Researcher: The target is a DUF5053 domain-containing protein from Bacteroidales: MEKNLKQELELLRDELGTPAFDERLDRMEGVYTSEEDKKLIGEYVSLMLEDIGTGVDEVNKGLETLQVVKSISDMISFKYIAETYFKKSKAWFSQRLNGNVVHGKVCRFTDEEMQTLRFALQDISKKIGSLSI

The starting design is a 64-residue minibinder: MKKIENYSQFSSILASLIGNGFDDFKVFKEKFEELKELIKEMDIREKLKPLFQLEIFYEKLKKR

Modelled complex:
Amino acid sequence: MEKNLKQELELLRDELGTPAFDERLDRMEGVYTSEEDKKLIGEYVSLMLEDIGTGVDEVNKGLETLQVVKSISDMISFKYIAETYFKKSKAWFSQRLNGNVVHGKVCRFTDEEMQTLRFALQDISKKIGSLSI
Amino acid sequence: MKKIENYSQFSSILASLIGNGFDDFKVFKEKFEELKELIKEMDIREKLKPLFQLEIFYEKLKKR
């Protein structure tokens, strides 16, 4: 009946775990019966799965980067990185590297700060590789 | 038969992730791909509930 299929899906999502969910789902099955409606529902499902998967991949990439950085703690001074590239303390850097909870919030590098971290490692690598010895 | 089996398998995998107190996104990623394939094999009418269950679990993980 209504061309607000996406709106109905969002309302359905909010109703998960309540009797209203089953009631809406049953009504939607009676209303959205066309092949185009089924295609749109399929696209909604696929887009949501893709969005979750992209989010998981982004988190995993960030965590993998931080694990690599942690693994080289004996090779590179985190104090130097924090002070030289971030203009912050070693403590500030360690909190974000380890994901410490401060005042009820997880300390994380922003996307910009992750770029700075990657730059810092590349810059240090270039300096080491450029040595005349 | 196949559709009942898929949702049962989906529920089992999701419950295992919840019950183990799992917080590691790496293991979630491995299990997410399995859960995604199970949802894809379901009839269109049956996909929505497990989809939203998965999304809520993911949002809880992201907040931690």

Where do they meet?

Modeller: Along a largely hydrophobic, helical surface. The binder's helix 2 lies against the target's stretch from L49 to L63. Its helix 3 covers target L9 to F21 and I41 to V56, and reaches the loop at R108. All structures and binding effects here are computed estimates, untested by experiment.

Researcher: What does F28Y/K29I/R64Y do?

Modeller: Predicted affinity falls. Binder Y28 keeps target V56, and Y64 settles against target V106. I29 adds target V59 but cannot form the lysine's salt bridge to target D57, a loss the new contacts may not repay.

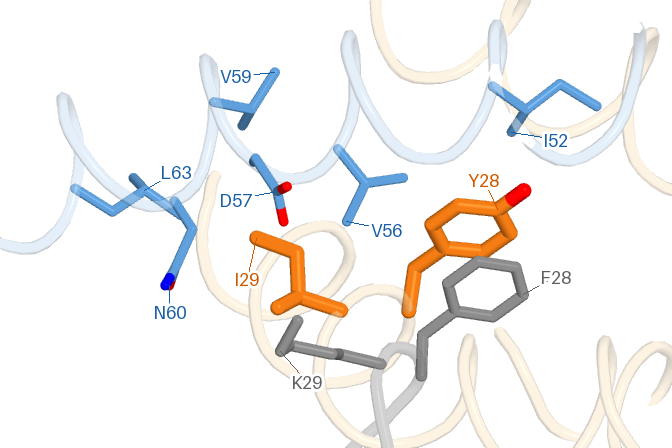
K29I and F28Y near target V56, D57 and V59, with old side chains gray, new ones orange and target residues blue. Dashes in these pictures mark polar contacts in a single prediction; some don't hold up in repeat predictions, and the text doesn't count them.

Researcher: And F32Y/F52Y/Y58S?

Modeller: Predicted affinity falls steeply, and the binder shifts. Its F52 fills a pocket of target L12, R13, L16, F21, Y44 and M48, whereas Y52 retains only L16, perhaps because a hydroxyl is costly to bury there. Binder Y32 hydrogen-bonds to the backbone of target L49, but little S58 gives up target G55 and V56.

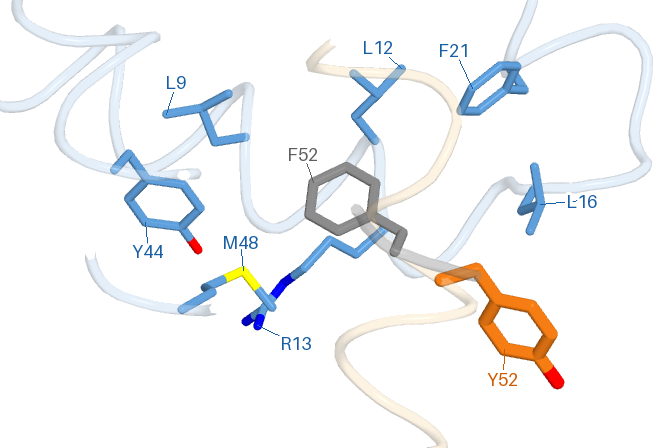
F52Y with target L12, L16, F21 and M48.

Researcher: How does V27A/E55D/I56A/Y58F fare?

Modeller: It is a far poorer predicted binder, with no reliable placement. In the running best, binder E55 pairs with target R13 and I56 covers target L16. Shortening both could weaken helix 3's hold, though neither mutation is isolated.

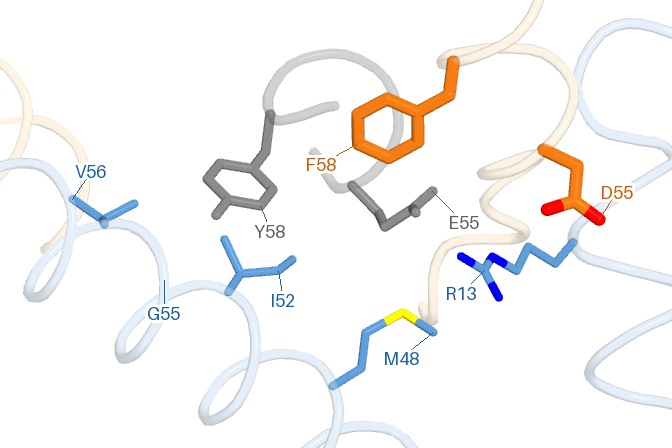
Y58F and E55D overlaid near target R13, I52 and V56.

Researcher: What about F32D/F52M/Q53L/R64I?

Modeller: Predicted affinity decreases sharply, leaving the binding mode uncertain. Binder D32 puts a charge where a ring lay against target I52 and G53, and M52 replaces the pocket's ring with a flexible chain. Either could be costly.

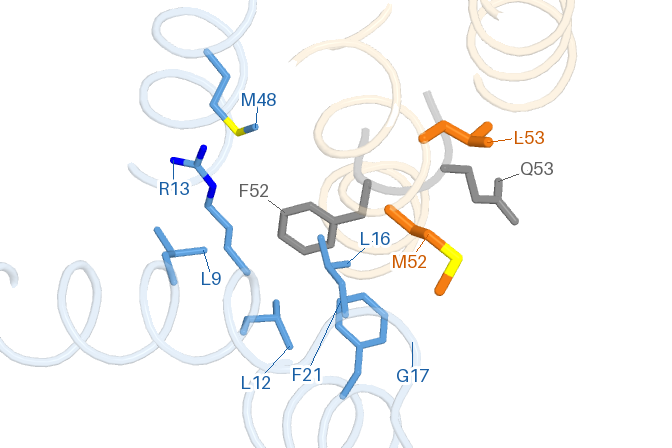
F52M and Q53L beside target L12, L16 and F21.

Researcher: And R45H/F52R/Q53I?

Modeller: Predicted affinity decreases. Binder H45 and R52 hydrogen-bond to the backbone of target Y32 and R13 respectively, and I53 keeps target L16. However, R52 loses target L12, Y44 and M48 and brings a positive charge close to R13, probably a bad exchange.

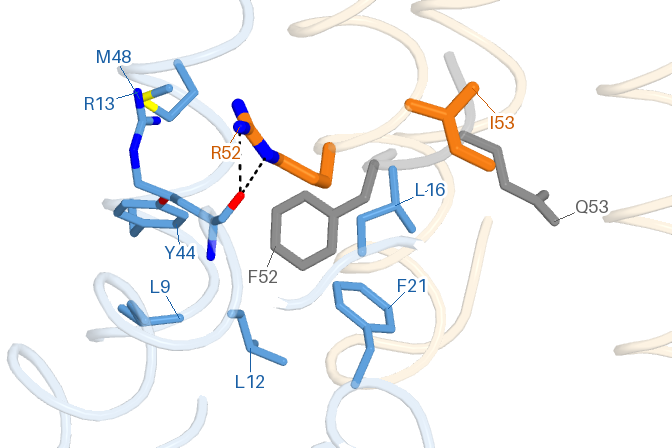
F52R and Q53I with target R13, L16 and F21.

Researcher: What happens with F25W/R45I/Y58W?

Modeller: There is a large fall in predicted affinity, and no dependable pose. Binder F25 normally meets target V59 and L63, and Y58 meets target I52, G55 and V56. Tryptophans may crowd that stretch, while I45 removes a positive charge near target E29.

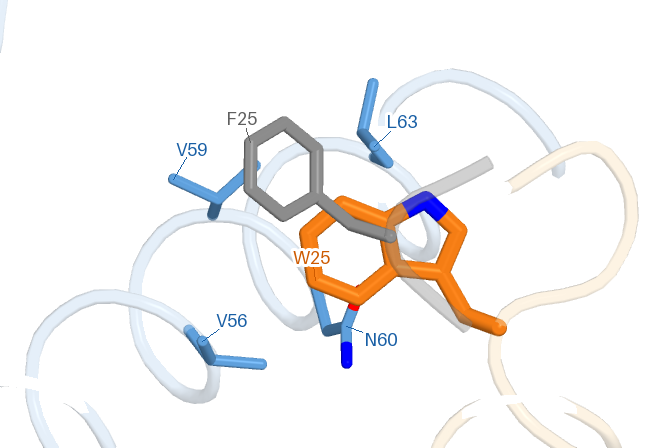
F25W overlaid beside target V59 and L63.

Researcher: And F28Y/K36R/L48A?

Modeller: A much poorer predicted binder, whose position is unresolved. Binder L48 nestles among target L9, L12 and I41, so alanine would plausibly leave a cavity. The mutations facing target V56 and L49 are milder, but may contribute.

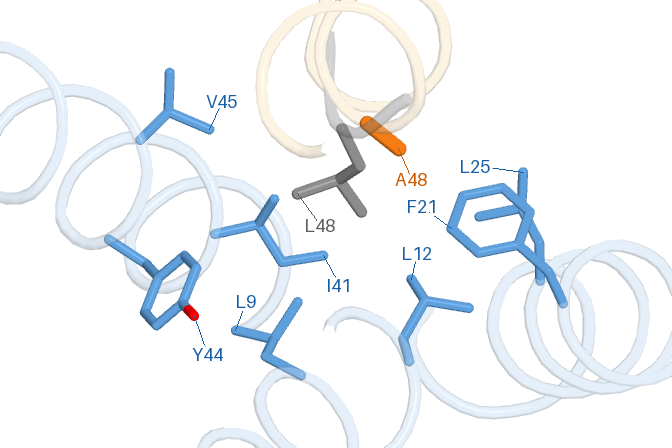
L48A overlaid near target L9, L12 and I41.

Researcher: How about L48I/L51K/R64F?

Modeller: Predicted affinity falls a long way, with no trustworthy arrangement. Binder L51 lies against target Y44, V45, M48 and L49, an unwelcoming setting for a charge. Isoleucine at 48 also branches closer to the backbone than leucine and may fit differently.

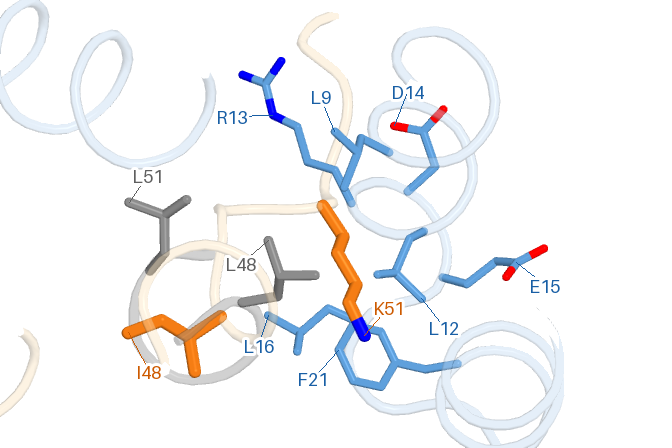
L48I and L51K overlaid, with target L9, L12 and F21.

Researcher: What does F25I/K36M/R45G/L51E give?

Modeller: A steep decrease in predicted affinity, and the binder cannot be placed with confidence. Its E51 would put a negative charge in that same greasy patch, and G45 could loosen helix 3 while giving up target E29.

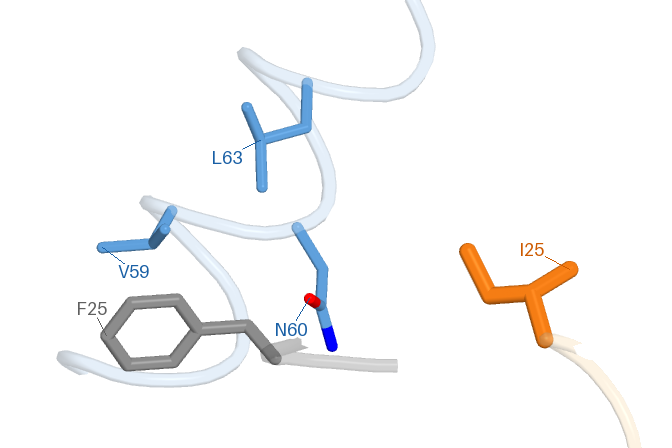
F25I overlaid near target V59, N60 and L63.

Researcher: And R45E/L48Y/K62R?

Modeller: Predicted affinity falls heavily, and the binder docks differently. Its Y48 ends up at target I52 and V56, suggesting that the ring doesn't suit the leucine's niche. Binder E45 leaves target E29, and R62 trades a backbone hydrogen bond with target R108 for K38 and I41.

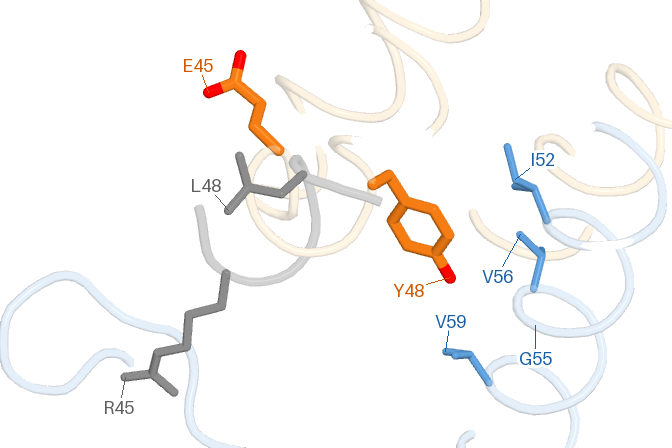
L48Y and R45E in an overlay with target I52 and V56.

Researcher: What about K26M/I44L/L54H?

Modeller: It is a far poorer predicted binder, without a credible pose. Binder I44 rests against target I41, while K26 and L54 only graze the target. Those contacts don't explain so large a loss.

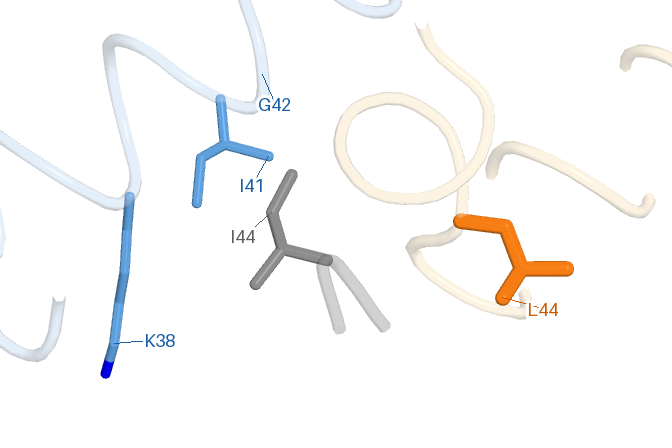
I44L overlaid beside target K38, I41 and G42.

Researcher: And F22P/K40Y/R64Q?

Modeller: Predicted affinity rises, so this becomes the running best. Binder K40 had no steady partner, but Y40 lies against target L49, plausibly extending the hydrophobic interface. Binder P22 stays clear of the target and Q64 only brushes target V106. The tyrosine is the likeliest contributor, though it isn't isolated.

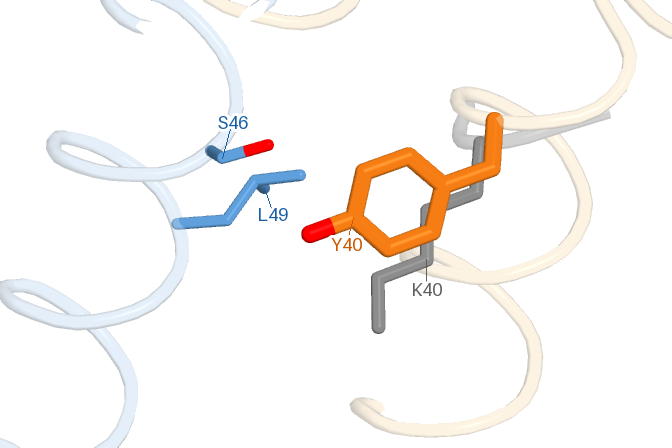
K40Y beside target S46 and L49.

Researcher: From there, what does F25L/K47A/E55D/Y58F do?

Modeller: Predicted affinity decreases. Binder A47 loses target V45, and L25 loses target V59 and a backbone hydrogen bond with N60. Binder D55 preserves the salt bridge to target R13, and F58 adds target V59. The lost contacts may outweigh that gain.

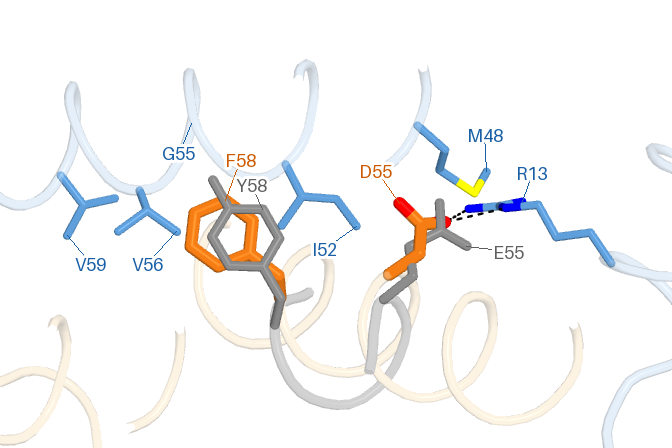
Y58F and E55D with target R13, I52 and V59.

Researcher: And K47E/K49R/F52Y/E55A?

Modeller: Predicted affinity falls sharply, in a different binding mode. Binder Y52 and A55 have no steady partners, so both the pocket contacts and the bridge to target R13 disappear. Binder E47 pairs with target R108 and R49 moves to target G17 and P19, apparently poor compensation.

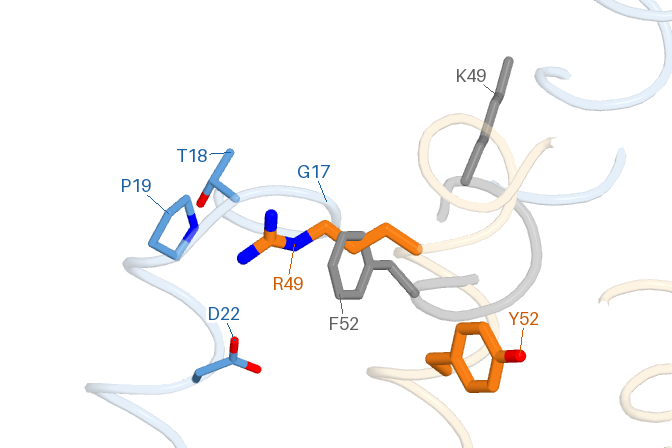
F52Y and K49R in an overlay with target G17 and P19.

Researcher: How does F25L/F32W/L51E/Q64N fare?

Modeller: It is a much poorer predicted binder and sits differently. Binder E51 abandons the leucine's hydrophobic patch, W32 moves from around target I52 to L16 and F21, and L25 moves toward target I41. Avoiding a buried charge could explain the rearrangement, as could the larger ring.

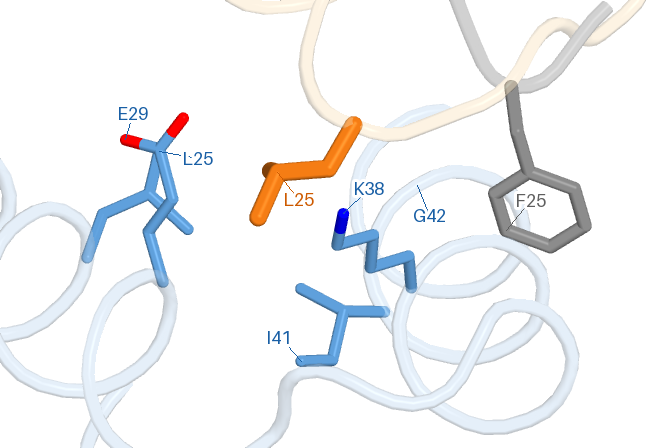
F25L in an overlay with target L25, E29 and I41.

Researcher: What about F25L/K29A/F57L/Y58F?

Modeller: Predicted affinity increases, and these mutations are carried forward. Binder F58 adds target V59, L25 meets target V59 and R108, and binder K26 and F32 gain target L63 and V56 respectively. L57 has no steady target contact. A29 gives up the bridge to target D57, so that pairing is dispensable here, perhaps because smaller side chains let helix 2 fit more snugly. F25L and Y58F also appeared together in a poorer variant, so the accompanying mutations matter.

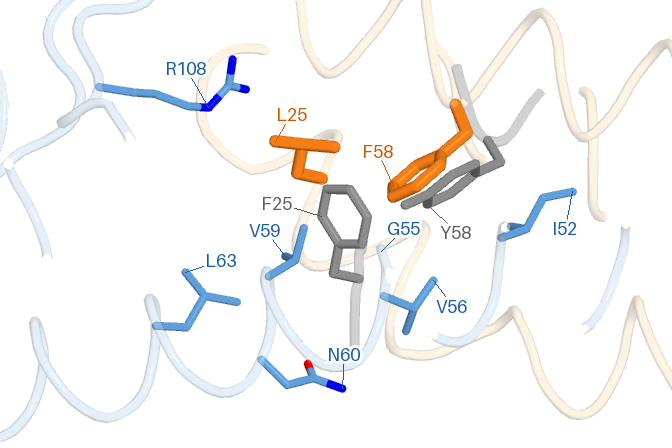
Y58F and F25L with target V56, V59 and R108.

Researcher: And Q53A/I56W/L61W/Q64F on that design?

Modeller: Predicted affinity falls. Binder W61 reaches target V59, and F64 meets target V106 and hydrogen-bonds to the backbone of R108. But A53 and W56 now only skim target L16, and helix 2 loses contacts with target L49, I52 and L63. Gains at the edge seem not to cover those losses.

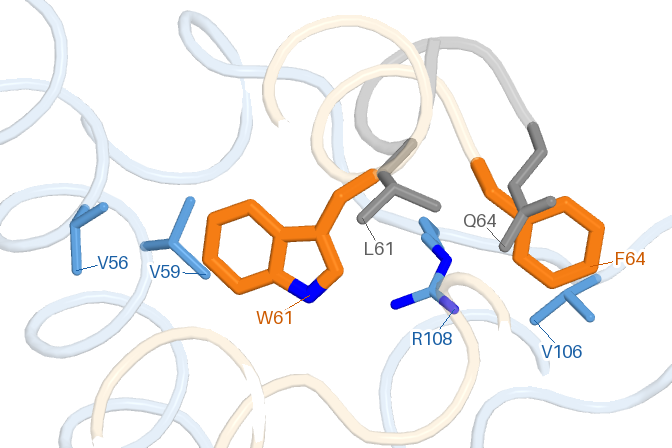
Q64F and L61W near target V59, V106 and R108.

Researcher: What does K36E/R45Q/L48V/L51V do?

Modeller: Predicted affinity decreases greatly, and the pose changes. Binder E36, Q45 and V48 have no steady partners, and V51 meets only target I52. Valines are hydrophobic, but may be too short to fill the leucines' places.

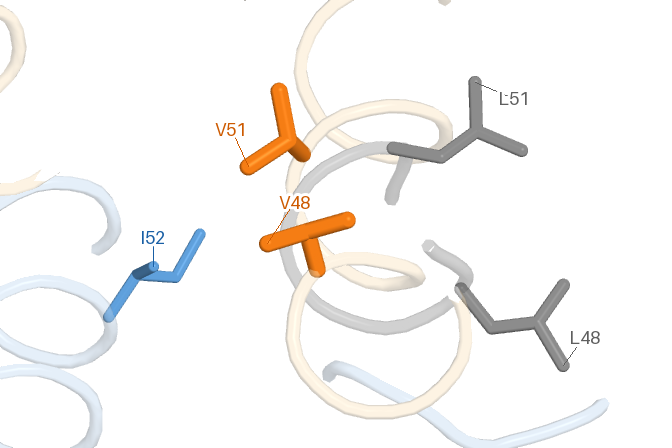
L51V and L48V in an overlay with target I52.

Researcher: And D24G/P50A/L54A?

Modeller: Predicted affinity is essentially unchanged, so the running best stays. Binder D24 and P50 had no steady target contact, and L54 only brushed target L49, which may explain the tolerance. Binder R45 gains salt bridges to target D26 and E29 while E55 loses target I52, with no clear net effect.

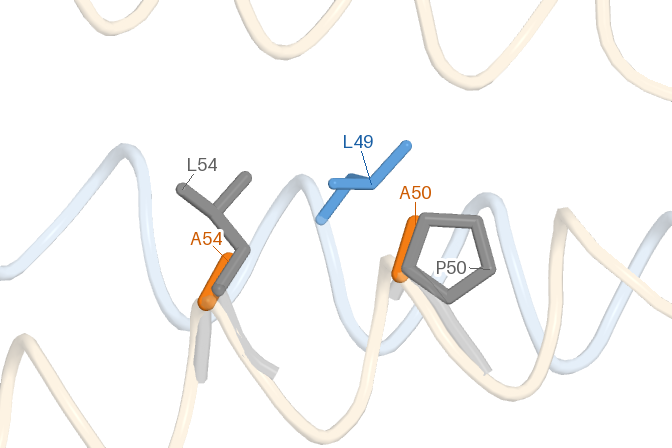
L54A and P50A near target L49.

Researcher: Which design comes out best overall?

Modeller: The one carrying F22P/F25L/K29A/K40Y/F57L/Y58F/R64Q, a better predicted binder than the start, with a confidently modelled interface: MKKIENYSQFSSILASLIGNGPDDLKVFAEKFEELKELIYEMDIREKLKPLFQLEILFEKLKKQ

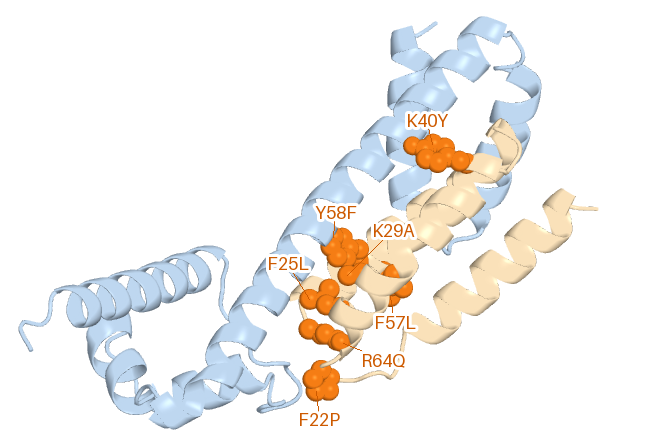
The final complex, with the target pale blue, the binder pale orange and side chains that differ from the start as orange spheres.

Researcher: So what does this target want from a binder?

Modeller: The predictions favor a closely fitted hydrophobic core on binder helix 3. That means leucine at 48 for target L9, L12 and I41, leucine at 51 for the patch around target V45 and M48, and phenylalanine at 52 for the pocket by target F21. Beside them, binder E55 pairs with target R13, and Q53 and I56 cover target L16.

They also favor continuous cover from target L49 to V59, supplied by binder F28, F32, Y40 and F58, with the smaller L25 and A29 alongside. Since mutations always come in groups, each position's share remains an inference.

The predictions argue against charges at binder 32, 51 or 52, a hydroxyl on the ring at 52, and shrinking or reshaping the leucines at 48 and 51. Extra bulk or hydrogen bonds at the rim bring no predicted benefit when the central contacts suffer.